The target was adenine phosphoribosyltransferase: MSTSSHPPASKPDPTVNADASQRRLSSSDAAGSAELANLKVNLKSALRQFPDFPSKGILFEDILPIFADASLHQKLVRALELHVSKNYAQKPDVIVGLEARGFLFGPSLALALGAAFVPVRKQGKLPGPTETASYEKEYGQDFFQIQADAIKKGQRVIIVDDIIATGGSAGAAGDLVQRLGGELLGYLFILELDFLKGRDKLNAPVYTLLSGQESKME

The starting binder was a nanobody, numbered sequentially along its chain: EVQLVESGGGLVQAGGSLRLSCAASGFLSGASFMYWYRQAPGKEREWVAAIFPGNRTRYADSVKGRFTISRDNSKNTVYLQMNSLKPEDTAVYYCNVLVFDSSYEPEHYWGQGTQVTVSS

Predicted starting complex, target first:
């Protein structure tokens, strides 16, 4: 059982097994992994479920209680910070958040990581010269934009949003980042609608914090 | 703008069959949630059937075994095959599509309805 990350004495033994397929993590990695696992349990328990919302047969998972509680919001940001610190060899220079719910935590995560925050918005919402990318939604196309000077060539970028569904909006954001010359390190989400297979449209690493959550259909 | 047009309603004797169609004037994907509802005179609209992503289907108890929902994404059309019709199936039948926009906000679209009348 993973332990609270408080005392160093609670860290797992760093002694490594000679079996290459069973290599143990270092003690600092193990402590970080245990803290992350505990944070995910706490965050998952805060989710609310609404049956038959927005329509019959759908079990909707509501993440808004996390933001309505300052402690849970801090835990969300900490969990994502731990994931980024552990899994990316290079820190991001920029967090790109997608309108609108990527704005709920993207700026806070950027501050925690020492990165800038850049919004991607629906067409017509940003002033100045913009780059535009289209994506298909279930009934047509939509368009996302980023300001043309928002990302400098070679800057390392992580894209964030609250939930990945079809992957279209996230993919369009990735295209915009790369078009400006940014290095797309990956995508971070809180939840994922697995049955829509949106991660398959993305060509960079995808992390969903509360994985194993699916829209339930009865 | 997505517009839904139902067709295939009409007058049929009890025990008969009808096939309803709902054509969309826009792109529908296999990721859409599609529903049939009905409303008899003086009654509230009630859910009849649903087809979910992955072609999983659900039915109201009153129609199980008699009605079949299906879809053809290449034609942007959802169907309701209604067999063994009963007078209590008499209603206006409505097509309903649920989609989520890029911000994962639900959007509902309704057709105008098609009348089904089952005579005894």
């Amino acid at each position: 059982m993973s332990t609270s990350s408080h005392p160093p004495a609670s860290k797992p033994d760093p002694t490594v097994n000679a079996d290459a397929s069973q290599r143990r993590l270092s003690s600092s990695d193990a402590a970080g992994s245990a803290e992350l696992a505990n944070l995910k349990v706490n965050l998952k328990s805060a989710l609310r479920q609404f049956p038959d919302f927005p329509s019959k047969g759908i079990l909707f998972e509501d993440i808004l209680p996390i933001f309505a509680d300052a402690s849970l919001h801090q835990k969300l940001v900490r969990a994502l910070e731990l994931h980024v610190s552990k899994n990316y060899a290079q820190k991001p220079d920029v967090i790109v958040g997608l309108e609108a719910r990527g704005f709920l935590f993207g700026p806070s995560l950027a501050l925690a990581l020492g990165a800038a925050f850049v919004p991607v918005r629906k067409q017509g919402k940003l002033p100045g010269p913009t780059e535009t990318a289209s994506y298909e939604k279930e009934y047509g196309q939509d368009f996302f934009q980023i300001q043309a000077d928002a990302i400098k060539k070679g800057q390392r970028v992580i894209i964030v949003d609250d939930i990945i569904a079809t992957g279209g909006s996230a993919g369009a954001a990735g295209d915009l980042v790369q078009r400006l010359g940014g290095e797309l390190l990956g995508y971070l989400f809180i939840l994922e609608l697995d049955f829509l297979k949106g991660r398959d449209k993305l060509n960079a690493p995808v992390y969903t914090l509360l994985s194993g959550q699916e829209s339930k259909m009865e | 703008e997505v517009q839904l047009v139902e067709s295939g309603g009409g007058l049929v004797q009890a025990g008969g069959s009808l096939r309803l169609s709902c054509a969309a004037s826009g792109f529908l994907s296999g990721a859409s949630f599609m529903y049939w509802y009905r409303q008899a005179p003086g009654k509230e609209r009630e859910w009849v059937a649903a087809i979910f992503p992955g072609n999983r289907t659900r039915y109201a108890d009153s129609v199980k075994g008699r009605f079949t929902i299906s879809r053809d994404n290449s034609k942007n059309t959802v169907y309701l095959q209604m067999n063994s019709l009963k007078p209590e199936d008499t209603a206006v039948y409505y097509c309903n599509v649920l989609v989520f926009d890029s911000s994962y906000e639900p959007e509902h679209y309704w057709g105008q309805g098609t009348q089904v009348t089952v005579s005894s």

All structures and shifts in binding described here came from computation, not measurement.

## Candidate 1: M34I + R58L + S103A

The binder carrying M34I + R58L + S103A was predicted to outperform the starting design and became the incumbent. In CDR3, S103 had hydrogen-bonded to the target's E99 and R101, whereas alanine rested against the target's F60, a suitably nonpolar partner. R58L in CDR2 gave up a hydrogen bond to the target's E218, and CDR1 position 34 made no lasting contact either way. The pose also shifted, so no single change could be credited.

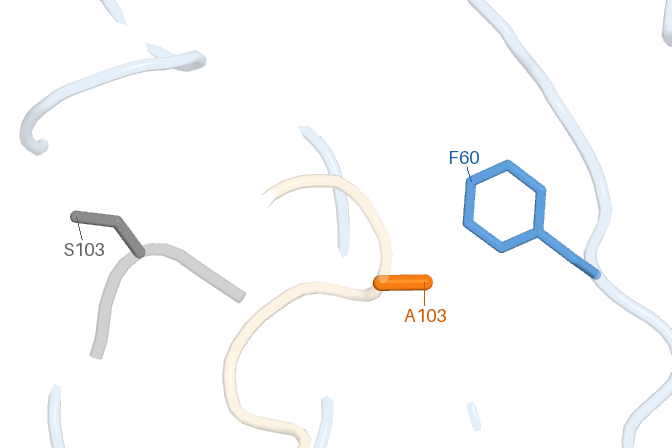
S103A beside the target's F60, with the old binder laid onto the new pose, the old side chain gray, the new one orange and the target blue. Throughout, dashed lines are the polar contacts of just the one model drawn; the description keeps to bonds found in a majority of the models.

## Candidate 2: L28Y + L98I + E105D

With L28Y + L98I + E105D, modelled binding appeared diminished. Y28 in CDR1 gained a backbone hydrogen bond to the target's E138, and I98 in CDR3 kept leucine's contact with the target's P54. However, CDR3's E105 had formed a salt bridge with the target's R101, which the shorter aspartate lost, perhaps for lack of reach.

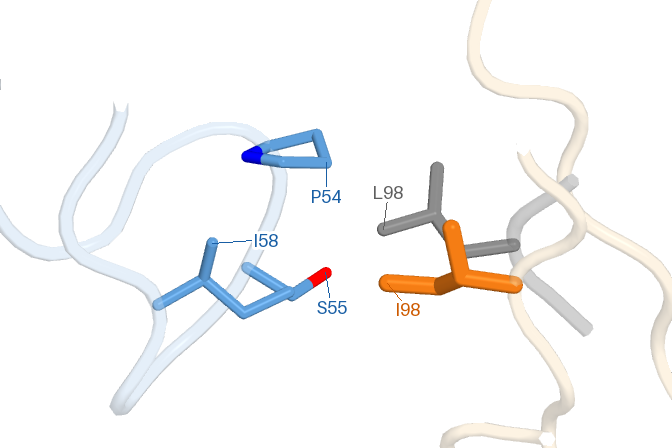
L98I with the target's P54, S55 and I58.

## Candidate 3: Y35N

Introducing Y35N weakened predicted binding. This CDR1 tyrosine had lain against the target's S55 and K56 and hydrogen-bonded to the K56 backbone. Asparagine only grazed S55, suggesting that a small polar group could not replace a long aromatic one.

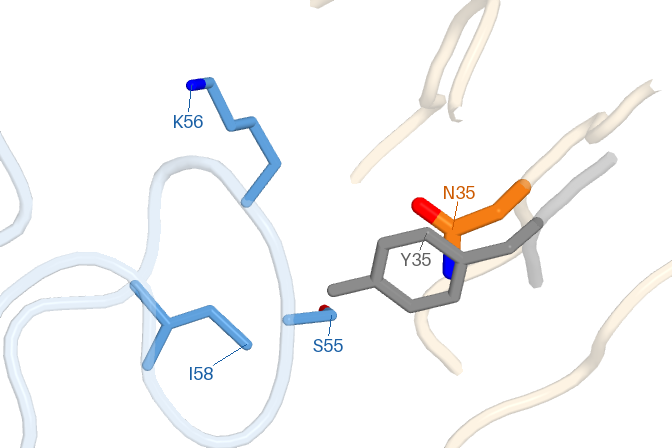
Y35N with the target's S55, K56 and I58.

## Candidate 4: L98I + Y104F

With L98I + Y104F in place, the binder was expected to underperform the incumbent. I98 still met the target's P54. In CDR3, Y104 had nestled among the target's F60, I63, L64 and R101, hydrogen-bonding to D62 and the I63 backbone. Phenylalanine, lacking the hydroxyl, lost those bonds and lay against the target's F60, I163 and L193, a plausible source of the decline.

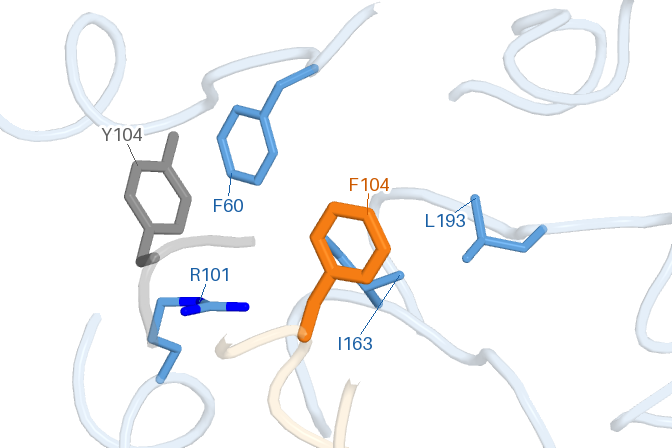
Y104F with the target's F60, R101, I163 and L193, the old binder laid onto the new pose.

## Candidate 5: D101E

D101E was computed as likely tighter than the incumbent and was carried forward. The CDR3 aspartate had only brushed the target. Glutamate, one methylene longer, formed salt bridges with the target's K122 and K137. That reach apparently outweighed both the target's like-charged D142 nearby and the loss of the binder's E105 salt bridge.

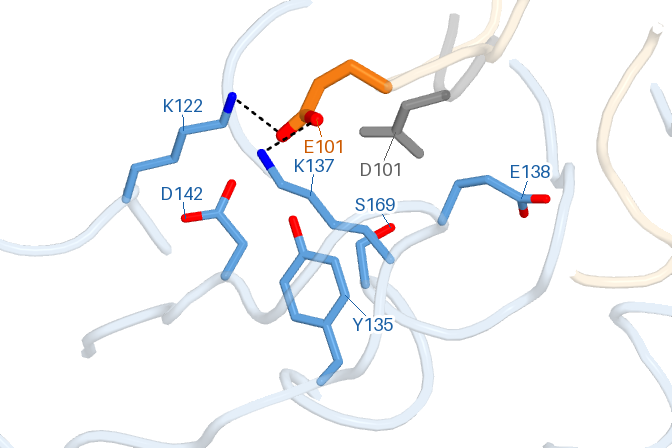
D101E with the target's K122, K137 and D142 among its neighbours.

## Candidate 6: R56K

In silico, the R56K variant's affinity was on par with the incumbent's, and the change was not kept. Neither side chain at this CDR2 position held a steady contact, and both carry the same charge.

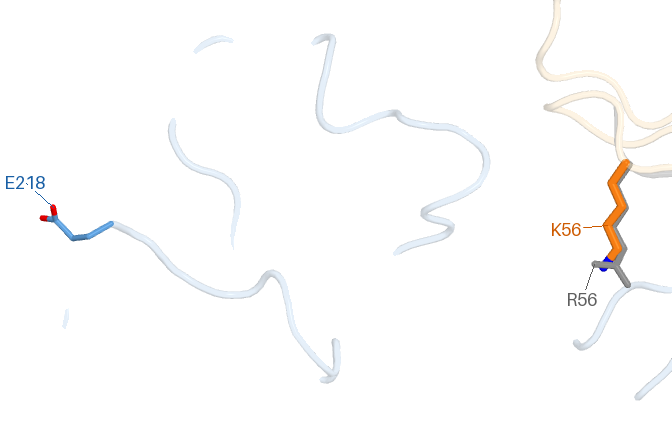
R56K with the target's E218.

## Candidate 7: Y35M

The Y35M binder fell short of the incumbent in predicted binding. Methionine kept contact with the target's S55 but lost both the packing and the hydrogen bond at K56. As with asparagine, the missing ring and hydroxyl seemed to matter.

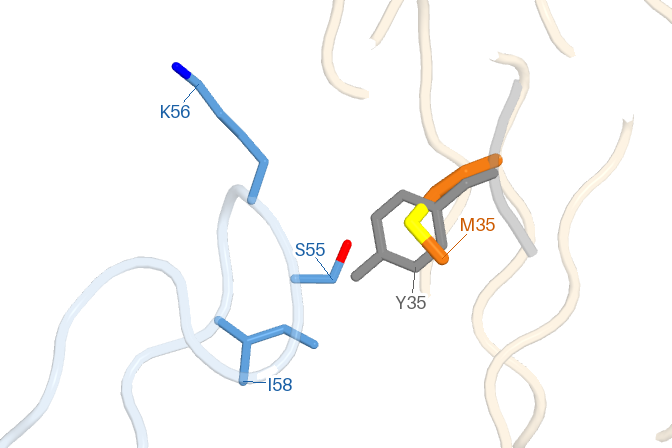
Y35M with the target's S55, K56 and I58.

## Candidate 8: S29E + Y104Q

In the presence of S29E + Y104Q, computed binding dropped sharply. S29 in CDR1 had hydrogen-bonded to the target's E138, which the like-charged glutamate scarcely touched. Q104 still met the target's F60 and R101 but lost tyrosine's bonds to D62 and I63. Either change could have been costly.

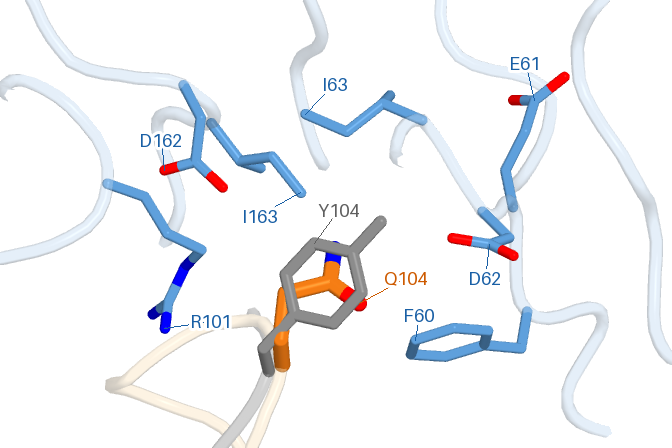
Y104Q with target residues including F60, D62, I63 and R101.

## Candidate 9: F33W + Y35G + A103S

When F33W + Y35G + A103S was introduced, predicted binding weakened. Glycine abandoned Y35's contacts, and the pose shifted. W33 in CDR1 took over the hydrogen bond to the target's K56 backbone but lost phenylalanine's contact with the target's F195. Serine gave up A103's packing against the target's I163. Restoring the backbone bond was evidently not enough.

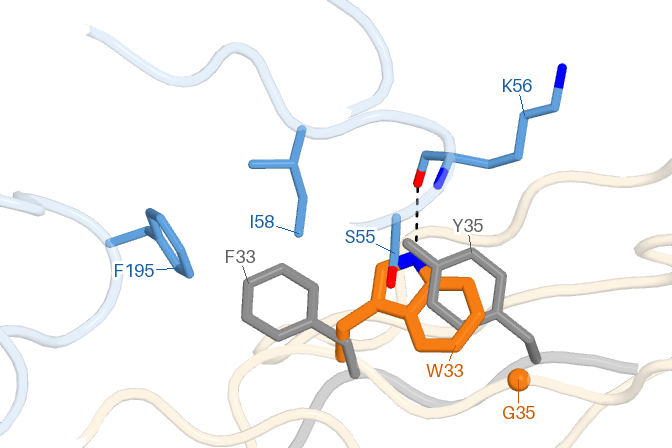
F33W + Y35G with the target's S55, K56, I58 and F195.

## Candidate 10: L98Y + V99Y + E101D

Carrying L98Y + V99Y + E101D, the binder was modelled as far weaker than the incumbent. Both CDR3 tyrosines found contacts, Y98 with the target's P54 and S55, and Y99 with its K137 and E138. D101, though, lost glutamate's salt bridges. This reversed an earlier gain, although the added bulk may also have hurt.

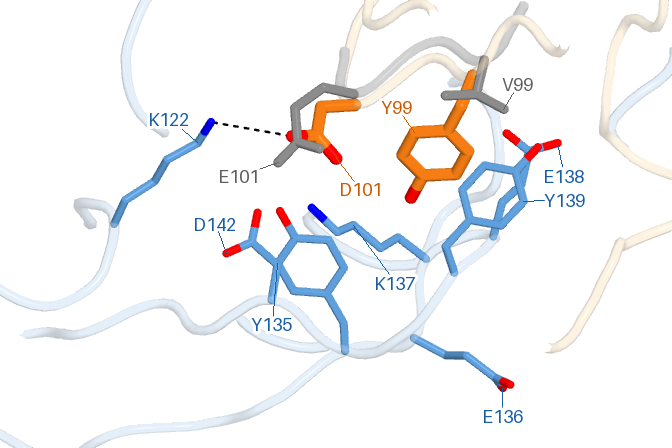
E101D + V99Y with target residues including K122, K137, E138 and Y139.

## Candidate 11: R56F + F100W

R56F + F100W came out as likely level with the incumbent in predicted binding and was set aside. F56 only skimmed the target's M217. In CDR3, tryptophan kept F100's contacts with the target's P54 and I58 and added F60 and L193. Meanwhile, the binder's E101 traded its salt bridge to the target's K137 for a hydrogen bond to T166, so gains and losses may have cancelled.

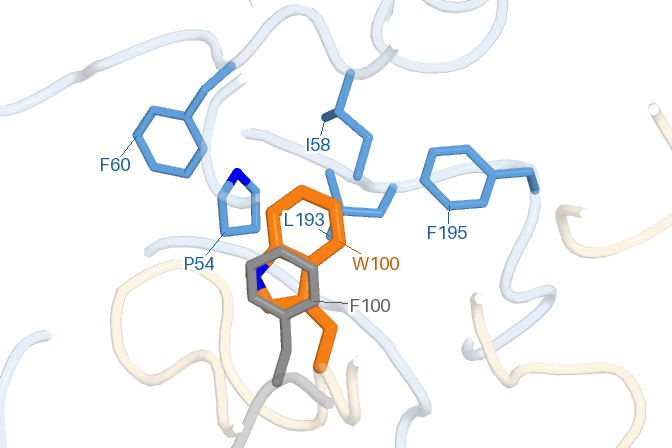
F100W with the target's P54, I58, F60, L193 and F195.

## Candidate 12: L98V + E101Q + Y109M

Computed affinity declined with L98V + E101Q + Y109M. Glutamine lay against the target's K137 but, being neutral, could not form salt bridges. The smaller V98 hardly reached the target's P54, while M109 in CDR3 preserved contact with the target's Y139. Lost charge and looser packing were both plausible causes.

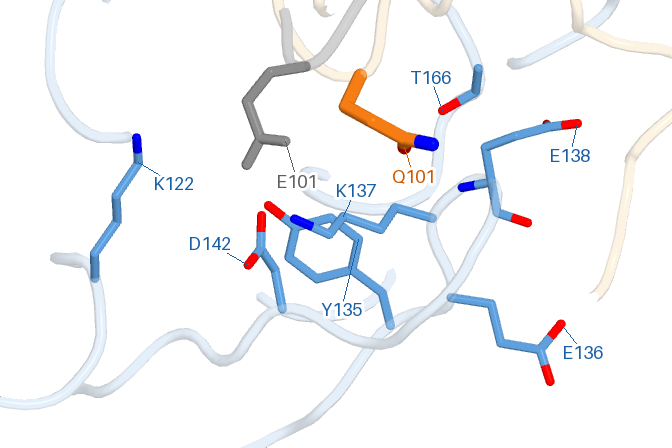
E101Q with target residues including K122, K137 and D142.

## Candidate 13: F52I + Y104V

The binder with F52I + Y104V was predicted to trail the incumbent. In CDR2, isoleucine kept F52's contact with the target's G57 but lost I58. V104 retained only the target's R101 from tyrosine's many partners. Both smaller side chains probably left nonpolar surface uncovered.

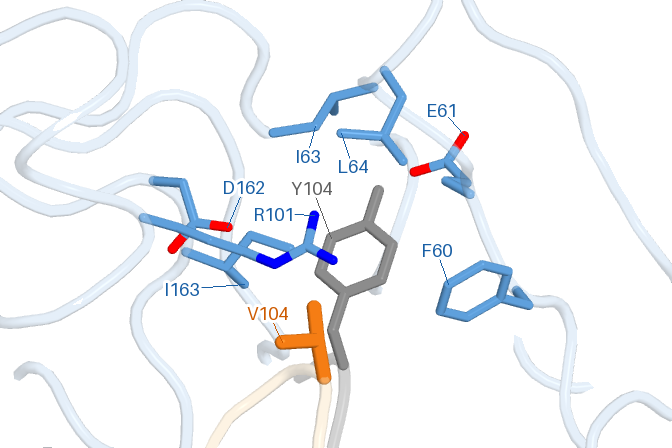
Y104V with target residues including F60, I63, L64 and R101.

## Candidate 14: F33L + E107R

With F33L + E107R, modelled binding appeared enhanced, and this design became the incumbent. Leucine kept phenylalanine's contacts with the target's I58 and F195, while the binder's F52 and F100 both gained contact with F195. The smaller residue may have made room for them. In CDR3, E107 had held no steady contact and R107 only brushed the target's Y139, but a contribution from the charge reversal could not be excluded.

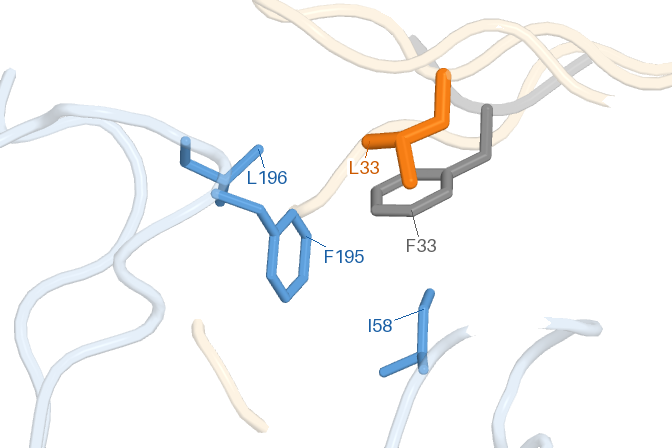
F33L with the target's I58, F195 and L196.

## Candidate 15: S32T + L98I + A103G

Introducing S32T + L98I + A103G greatly weakened predicted binding. In CDR1, threonine touched the target's E138 without serine's hydrogen bond, while I98 stayed on the target's P54. Glycine lost A103's packing against the target's I163 and L193 and may have loosened CDR3, since the binder's neighbouring S102 and Y104 each lost a hydrogen bond.

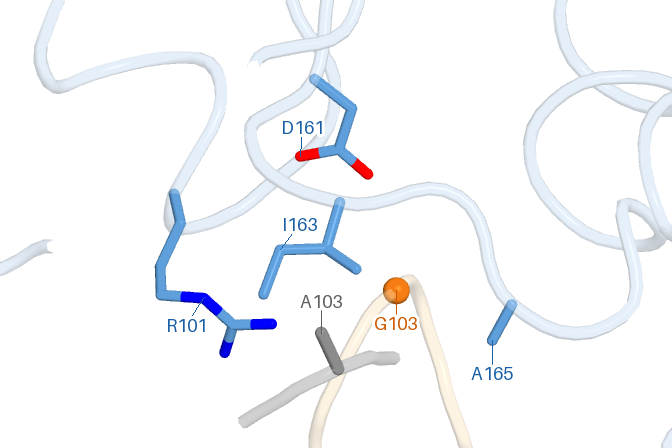
A103G with the target's R101, D161, I163 and A165, the old binder laid onto the new pose.

## The design and its target

Candidate 14 was best overall, with a confidently modelled interface and much better predicted binding than the start. It carried F33L + M34I + R58L + D101E + S103A + E107R: EVQLVESGGGLVQAGGSLRLSCAASGFLSGASLIYWYRQAPGKEREWVAAIFPGNRTLYADSVKGRFTISRDNSKNTVYLQMNSLKPEDTAVYYCNVLVFESAYEPRHYWGQGTQVTVSS

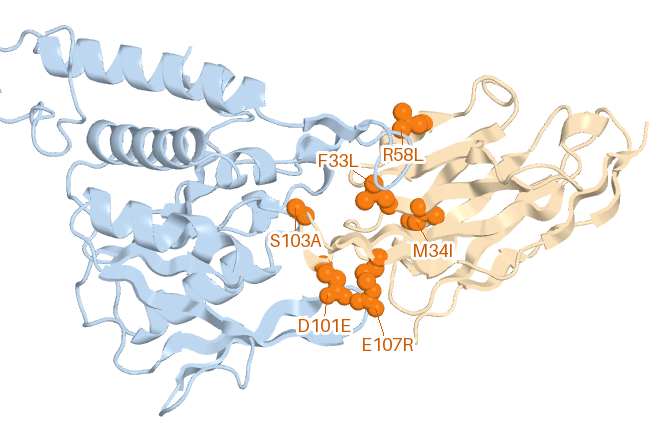
The whole final complex, with the target pale blue, the binder pale orange and side chains that differ from the start as orange spheres.

The predictions favored tyrosine at binder position 35, against the target's S55 and K56, and glutamate at 101, reaching the target's K137. Single changes supported both. They also favored tyrosine at 104, packing near the target's F60 and bonding to D62 and I63, though its replacements always came with other changes.

Around these, the preferred binder covered the target's I58, I163, L193 and F195 with nonpolar side chains: L33, F52, F100 and A103. Small hydrogen-bonding residues, S32 and S102, met the target's E138 and R101, and L98 rested on its P54.

The results argued against replacing either key tyrosine, shortening or neutralizing E101, or removing A103's methyl group. Every candidate altering L98 also fared worse, although that change was never isolated. Extra contacts alone did not guarantee a predicted gain.